Antibody Fv variants against a hydrogenase maturation protease

The target is a hydrogenase maturation protease from Alphaproteobacteria. The site spans its C-terminal helix, a neighbouring helix and loop, and a strand bearing two aromatic residues.

Target sequence: MLLIGYGNPGRGDDGLGPAFSETMAAKGLPSWEIDTDYQLVAEHAFDVSQHDLVVFADAEIGASVPYSFREIKPGAQEVLGSHSLVPETVLALCQTLYGAEPRAYVLGISGKDFGEVKEGLSAEAQANLAEAEGFFLDWAGKLSACTA

Starting Fv: VH: EVKLHQSGAELVNPGASVKISCKAPGYPYVPFDIEWVKQRPGHGLEWIGEIDIDSGETNYNEKFKDKATFTADTSSNTAYMQLSSLTSDDSAVYYCAKSSIRYWGQGTTVTVSS VL: DIELTQSPSSMYASLGERVTITCKASQDINGYLNWFQQKPGKSPKTLIYHADYLMDGVPSRFSGSGSGQDYSLIISSLEFEDMGIYYCLQTDSYPWTFGGGTKLELK

Backbone model:
């Protein structure tokens, strides 16, 4: 299984994805490969193709919930004038280039403070991160029990 | 600050059934399970099983498979546990819990009259 | 089924004392261990999850440690409000199972 946390740690709450993936790497989860990056790029499609299941974790601008977790499918979403890929596009490249169809999920962690020149997470983002970490640990544990 | 609210205490006759409700806070795109736990003096705590609120998928402890039935109402974020064919051994406090038993309800006391 | 053995089953301790409660699993549970406290007549309150994560709002004098089969709950400086029964719970393997509890009483 693959976890990719992505975002910019130097831009406040946009560091939520990297913070999440770094914490999970420190826990030493069996059967999980964990990557931390600034953004999704086409090269991620190869790494994704090598796994049966992938989770993309990033910051989400949303005020109502600590995090969201949803299954996604390959999408033909082209963002004109953008060099950042979305998880659905990485999956589409994975299928087109490597013929692989892993199960994929997005874990969106709520943040509010993306504009400050400030390292680290806001207090609200830290609370949301802790909730998302608890969820992921629970979900990953049940996933292993179910596949046994 | 997560609060689970359970239905009130029940006094029931042997052989009857009882249905306990558990209302939990829920949000769109935030998946969660509701777990059920039995507590009796002298028998400790026992995990009865769990239900995924959104899908209705259940997982029962084999010990309780013929005793408990879980259902859920996704629109109200309410889980239900029905206990059937009640005996004195079913007299206990029943808890619902959330997020792999990190948040607990207030408990529902079930007393089966002798 | 995974058996959890708590030690001690009961204890007396003084205010300000460092208290350690242990939970031993019959097999490796990969850090999937919760600690919770139950006060008389009250519902349980989870303190620690996944061995060493402190629940929000739980005082920093509580901590958890351990891996594999051996886990500990530590209260660095005991306070009056810490009286109650402490339980461990494993969530690694179905069915989930609880320890027998540790009753903590103040001298």
């Amino acid at each position: 299984m693959l976890l990719i946390g992505y975002g910019n740690p130097g831009r406040g709450d946009d560091g939520l994805g990297p913070a999440f993936s770094e914490t999970m790497a420190a826990k030493g989860l069996p059967s999980w490969e964990i990557d931390t990056d600034y953004q999704l790029v086409a090269e991620h499609a190869f790494d994704v193709s090598q796994h049966d299941l992938v989770v993309f974790a990033d910051a989400e601008i949303g005020a109502s919930v600590p995090y969201s977790f949803r299954e996604i499918k390959p999408g033909a979403q082209e963002v004109l004038g953008s060099h950042s890929l979305v998880p659905e596009t990485v999956l589409a490249l994975c299928q087109t280039l490597y013929g692989a169809e892993p199960r994929a999920y997005v874990l969106g962690i709520s943040g509010k403070d993306f504009g400050e020149v400030k390292e680290g997470l806001s207090a609200e983002a830290q609370a949301n991160l802790a909730e998302a970490e608890g969820f992921f640990l629970d979900w990953a544990g049940k996933l292993s029990a179910c596949t046994a | 600050e997560v609060k689970l609210h359970q239905s009130g205490a029940e006094l029931v006759n042997p052989g009857a059934s009882v249905k306990i409700s558990c209302k939990a806070p829920g949000y769109p795109y935030v998946p969660f399970d509701i777990e059920w736990v039995k507590q009796r003096p002298g028998h400790g705590l026992e995990w009865i099983g769990e239900i995924d609120i959104d899908s209705g998928e259940t997982n029962y402890n084999e010990k309780f498979k013929d005793k408990a039935t879980f259902t859920a109402d996704t629109s109200s974020n309410t889980a239900y546990m029905q206990l059937s064919s009640l005996t004195s051994d079913d007299s206990a406090v029943y808890y619902c819990a959330k997020s792999s038993i990190r948040y607990w309800g207030q408990g529902t006391t079930v007393t089966v009259s002798s | 089924d995974i058996e959890l053995t708590q030690s001690p089953s009961s204890m007396y301790a003084s205010l300000g004392e460092r208290v350690t409660i242990t939970c031993k699993a019959s097999q490796d549970i990969n850090g999937y261990l919760n600690w919770f406290q139950q006060k008389p007549g009250k519902s349980p309150k989870t303190l620690i999850y996944h061995a060493d994560y402190l629940m929000d709002g739980v005082p920093s004098r509580f901590s958890g440690s351990g891996s594999g089969q051996d886990y500990s709950l530590i209260i660095s400086s005991l306070e009056f409000e810490d009286m109650g029964i402490y339980y461990c719970l494993q969530t690694d393997s179905y069915p989930w199972t609880f320890g027998g509890g540790t009753k903590l009483e103040l001298k």

Numbering is sequential along each chain. Binder residues are labelled VH or VL, and unlabelled residues belong to the target. Structures and binding effects here are model predictions, so experiments might show otherwise. Each variant is made from and compared with the template, the best design so far.

The first variant combines VL Tyr32Phe and VL Tyr94Gln. VL Tyr32 lies against Leu137 and Gly141 and hydrogen-bonds to their backbone, while VL Tyr94 rests on Ala145. The pair is expected to weaken binding greatly. No reliable pose emerges, so the cost of losing the hydroxyl cannot be separated from that of losing the other ring.

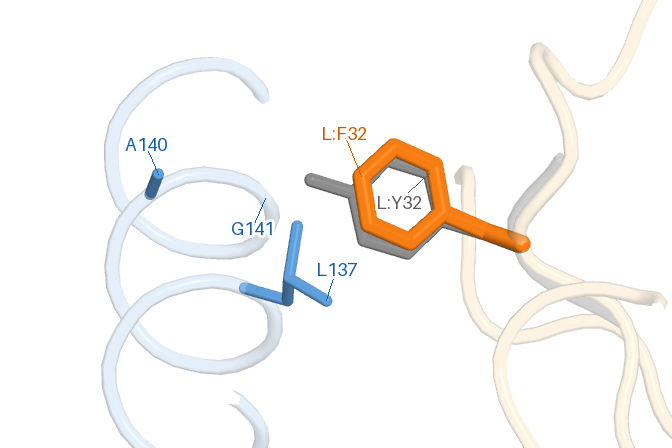
VL Tyr32Phe is overlaid on the template's pose near Leu137 and Gly141, with the old side chain gray, the new one orange and the target blue. Throughout, dashed lines are the polar contacts of just the one model drawn; the text counts only contacts that most of the models share.

VH Tyr29Trp comes with VL Tyr32Ile. VH Tyr29 makes a backbone hydrogen bond with Phe69, and VL Tyr32 holds Leu137 and Gly141. Predicted engagement of the target wanes. The tryptophan adds contacts from Ser64 to Ser68, but the isoleucine only grazes Gly141, and the lost ring contact may outweigh that gain.

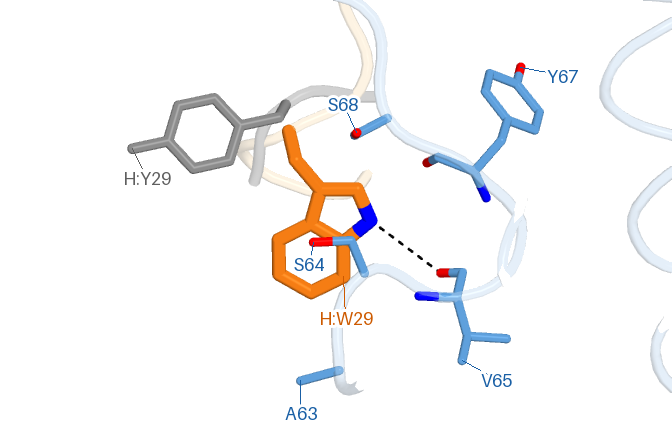
VH Tyr29Trp is shown with Ser64, Val65, Tyr67 and Ser68.

VH Val30Thr and VL Tyr53Phe alter a valine lying on Tyr67 and a CDR-L2 ring lying on Lys27, Glu133 and Leu137. With both installed, the Fv is predicted to be a superior binder, and it becomes the template. VL Phe53 keeps those partners and adds Thr23, suggesting that a plain hydrophobic ring suits this patch. VH Thr30 touches only lightly and CDR-H1 loses several contacts, so its contribution is unclear.

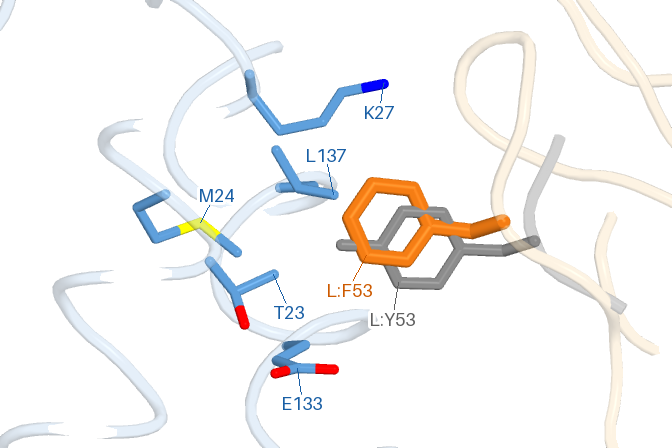
VL Tyr53Phe is shown with Thr23, Lys27, Glu133 and Leu137.

VH Glu50Lys reverses a charge that pairs with Lys142, and VL Tyr94Glu replaces the ring on Ala145. Computed affinity decreases relative to the template. VH Lys50 puts a positive charge beside Lys142, VL Glu94 finds no lasting partner, and VL Trp96 loses its contact with Lys142. Repulsion and lost packing probably both contribute.

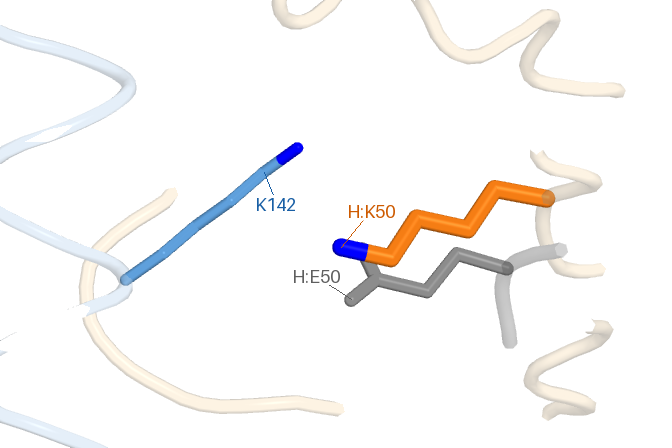
VH Glu50Lys is shown with Lys142.

VH Tyr27Leu and VH Tyr29Gly remove two CDR-H1 rings, the first brushing Pro66 and the second resting on Ser68. This variant is modelled to bind better and is kept as the template. VH Leu27 settles against Pro66 and Tyr67, while VH Gly29 just reaches Phe69. Less bulk and a more flexible backbone may help the loop fit the strand.

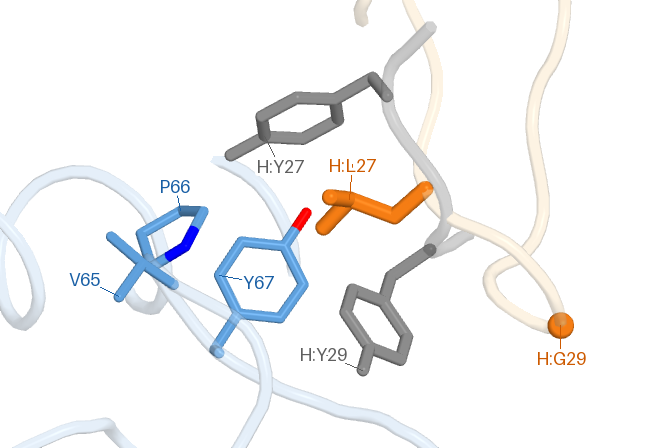
VH Tyr27Leu and VH Tyr29Gly are shown near Val65, Pro66 and Tyr67, with the old binder overlaid on the new pose.

In the same loop, VH Thr30Gly and VH Pro31Gly replace residues that together cover Tyr67, Phe69 and Phe135. Against the template, predicted binding is judged worse. Neither glycine holds a contact, and VH Leu27 leaves Tyr67. The aromatic patch seems to need side chains here, and proline may also brace the loop.

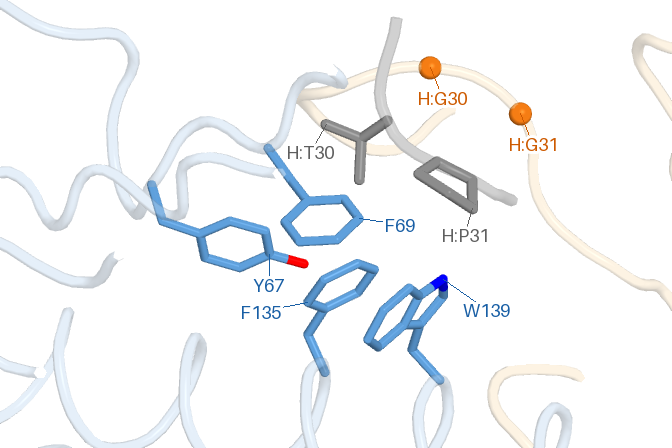
VH Thr30Gly and VH Pro31Gly are shown with Tyr67, Phe69, Phe135 and Trp139.

The next variant carries VL Asn30Ser, Tyr32Phe, Asp92Phe and Ser93Lys. VL Asn30 touches Pro30, VL Tyr32 bonds to the backbone of Leu137 and Gly141, VL Asp92 skims Gly141 and Ala145, and VL Ser93 has no stable partner. The set is expected to improve binding, and all four enter the template. VL Ser30 stays on Pro30, VL Phe32 meets Leu29 and Gly141, VL Phe92 grazes Ser144 and Ala145, and VL Lys93 reaches Ala148. Wider nonpolar contact may explain the gain, though no mutation is isolated. The VL Tyr32 hydroxyl appears dispensable in this setting.

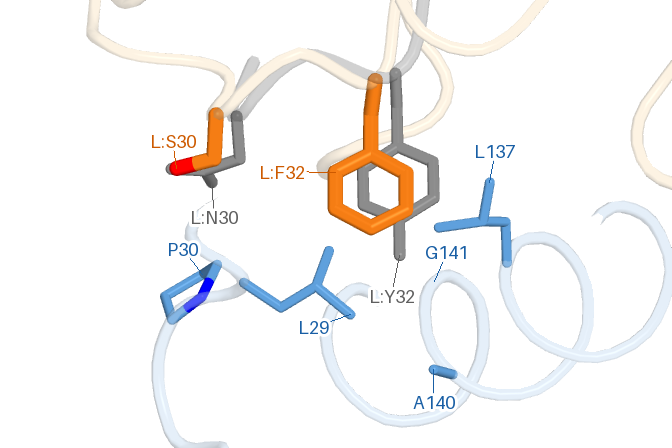
VL Tyr32Phe and VL Asn30Ser are shown with Leu29, Pro30, Leu137 and Gly141.

VH Leu27Met changes the residue on Tyr67, and VH Ser100Tyr changes a CDR-H3 serine hydrogen-bonded to Asp138. Modelled engagement falls sharply, with no dependable pose. A tyrosine may not fit where serine sits so close to the helix, but the methionine cannot be ruled out.

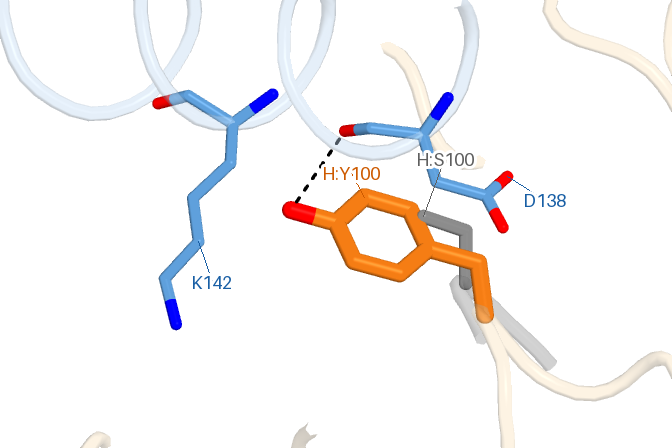
VH Ser100Tyr is shown with Asp138 and Lys142.

In CDR-L3, VL Phe92Tyr adds a hydroxyl to a ring skimming Ser144 and Ala145, and VL Tyr94Val shortens the residue lying on Ala145. With these installed, the Fv is predicted to be an inferior binder. VL Tyr92 remains peripheral and VL Val94 hardly reaches Ala145. Covering so small a target residue probably takes a large side chain.

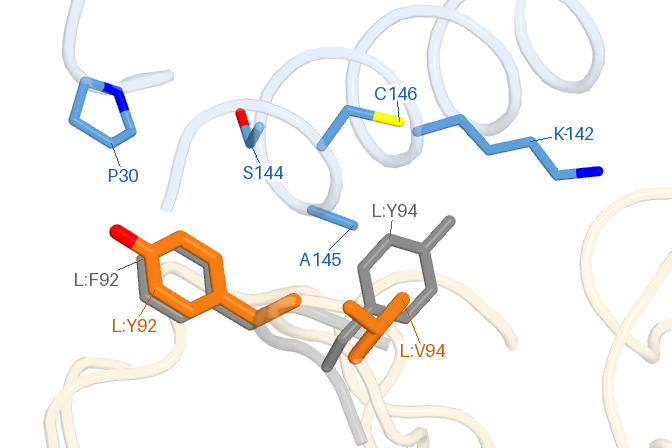
VL Phe92Tyr and VL Tyr94Val are shown with Lys142, Ser144 and Ala145.

VL Ser30Gly trims the residue on Pro30, and VL Tyr49Phe removes the hydroxyl from a framework ring on Gly134. Predicted affinity drops below the template's. VL Phe49 still covers Gly134, while VL Gly30 retains only a faint contact with Pro30. That loss may matter, but the contacts explain little else.

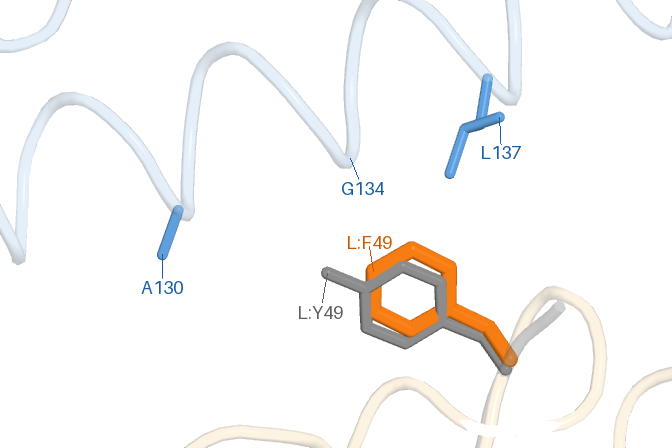
VL Tyr49Phe is shown with Ala130, Gly134 and Leu137.

VH Gly29Thr and VL Phe32Trp enlarge a glycine just touching Phe69 and a ring lying on Leu29 and Gly141. The variant is modelled to bind worse and is dropped. VL Trp32 trades Leu29 for Leu137 and Ala140, and VH Thr29 brushes Phe135. CDR-H1 gains some contacts, but VH Leu27 loses Tyr67 and VH Pro31 loses Phe69 and Phe135, so the added bulk may unseat the loop.

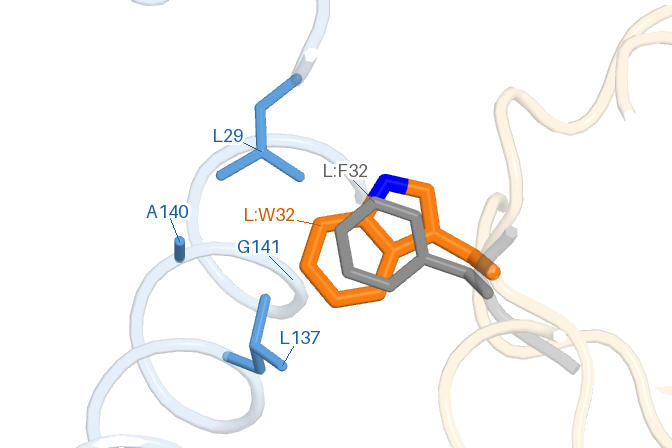
VL Phe32Trp is shown with Leu29, Leu137, Ala140 and Gly141.

Another variant combines VL Ser30Pro, Phe53Tyr, Thr91Arg and Phe92Leu. VL Ser30 touches Pro30, VL Phe53 covers Thr23, Lys27 and Leu137, and VL Thr91 and VL Phe92 lightly touch the C-terminal helix. Computed binding is judged far worse. VL Pro30 keeps its partner, and VL Arg91 and VL Leu92 make only glancing contacts. VL Tyr53 instead hydrogen-bonds to Ala130 and Glu133, and VL His50 loses its hydrogen bonds to Lys27. Displacement of CDR-L2 is a plausible cause, though any of the four could drive it.

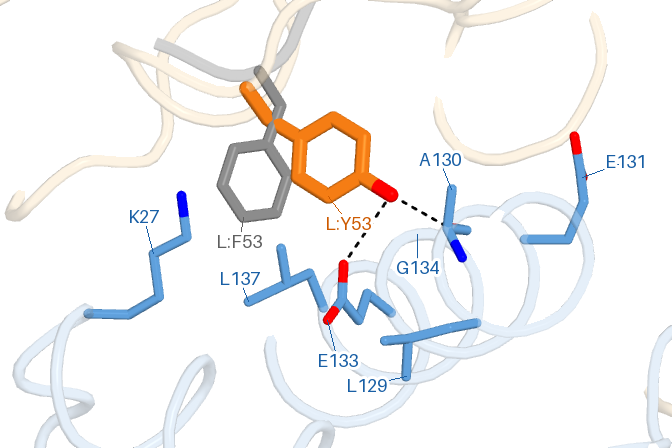
VL Phe53Tyr is shown with Lys27, Ala130, Glu133 and Leu137.

VH Arg102His replaces a CDR-H3 residue lying on Gly134, and VL Asp52Ser replaces the salt-bridge partner of Lys27. The pair is expected to weaken binding severely, and no trustworthy pose is found. Losing either the ion pair or arginine's long reach could be responsible.

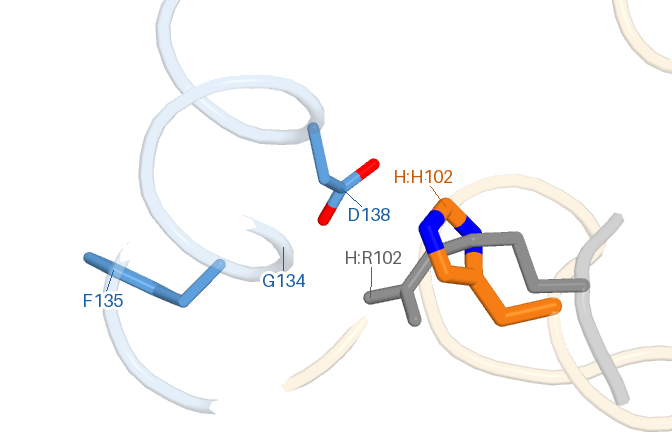
VH Arg102His is overlaid on the template's pose near Gly134, Phe135 and Asp138.

VH Thr30Asp and VL Ser30Glu put acids at positions touching Phe135 and Pro30, respectively. Predicted engagement declines. Both contacts persist and VH Asp30 adds a hydrogen bond to Tyr67, but VH Pro31 loses Phe69 and VL Phe32 shifts from Leu29 to Ala140. Charges beside these nonpolar surfaces probably cost more than the new bond returns.

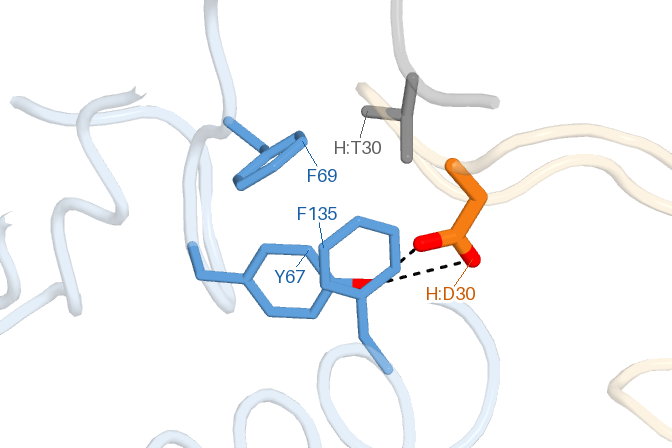
VH Thr30Asp is shown with Tyr67, Phe69 and Phe135.

VL Asp52Gln neutralizes the partner of Lys27, and VL Lys93Phe replaces the residue on Ala148. With both installed, the Fv is predicted to be a much poorer binder, without a credible pose. Both variants lacking VL Asp52 behave this way, which suggests that its salt bridge matters, although each carries a second mutation.

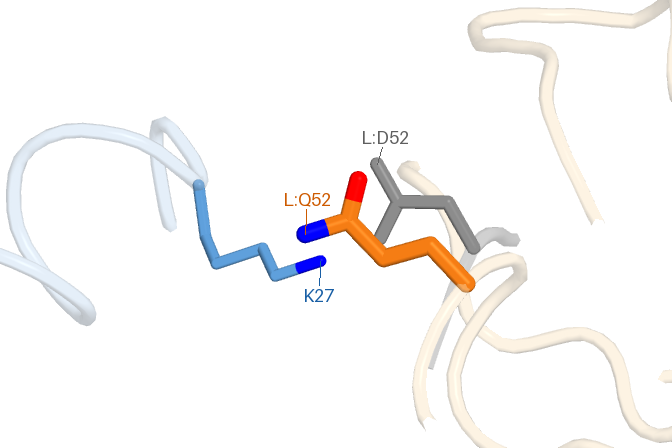
VL Asp52Gln is shown with Lys27.

The best design overall carries VH Tyr27Leu, Tyr29Gly and Val30Thr, with VL Asn30Ser, Tyr32Phe, Tyr53Phe, Asp92Phe and Ser93Lys. Its predicted binding is far better than the starting Fv's, and its interface is modelled with moderate confidence.

Final Fv: VH: EVKLHQSGAELVNPGASVKISCKAPGLPGTPFDIEWVKQRPGHGLEWIGEIDIDSGETNYNEKFKDKATFTADTSSNTAYMQLSSLTSDDSAVYYCAKSSIRYWGQGTTVTVSS VL: DIELTQSPSSMYASLGERVTITCKASQDISGFLNWFQQKPGKSPKTLIYHADFLMDGVPSRFSGSGSGQDYSLIISSLEFEDMGIYYCLQTFKYPWTFGGGTKLELK

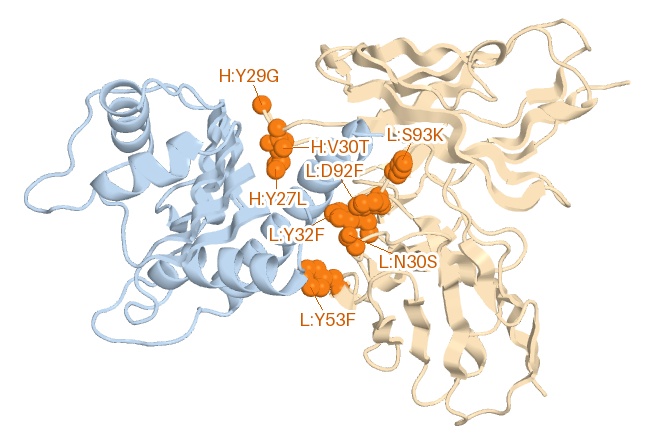
The whole final complex is shown with the target pale blue, the binder pale orange and the side chains that differ from the start as orange spheres.

The predictions favor a binder that meets both target lysines with acids. Lys142 pairs with VH Asp33, Glu35 and Glu50 and lies against VL Trp96, while Lys27 takes a salt bridge from VL Asp52 and hydrogen bonds from VL His50. Along the helices, the favored residues are aromatic: phenylalanine at VL 32 over Leu29 and Gly141, phenylalanine at VL 53 over Thr23 and Leu137, and tyrosines at VL 49 and VL 94 over Gly134 and Ala145. VH Ser100 supplies a small hydrogen-bond donor for Asp138, and VH Arg102 also lies on Gly134. The aromatic patch of Tyr67, Phe69, Phe135 and Trp139 suits compact, uncharged residues at VH Leu27, Thr30 and Pro31, with glycine at VH 29.

Since mutations are always combined, the cautions are inferences too. The predictions disfavor removing or reversing the acids that face the lysines, replacing the ring at VL 94, adding bulk at VH 29 or VH 100, reducing VH 30 and VH 31 to glycine, and placing acids against Phe135 or Pro30.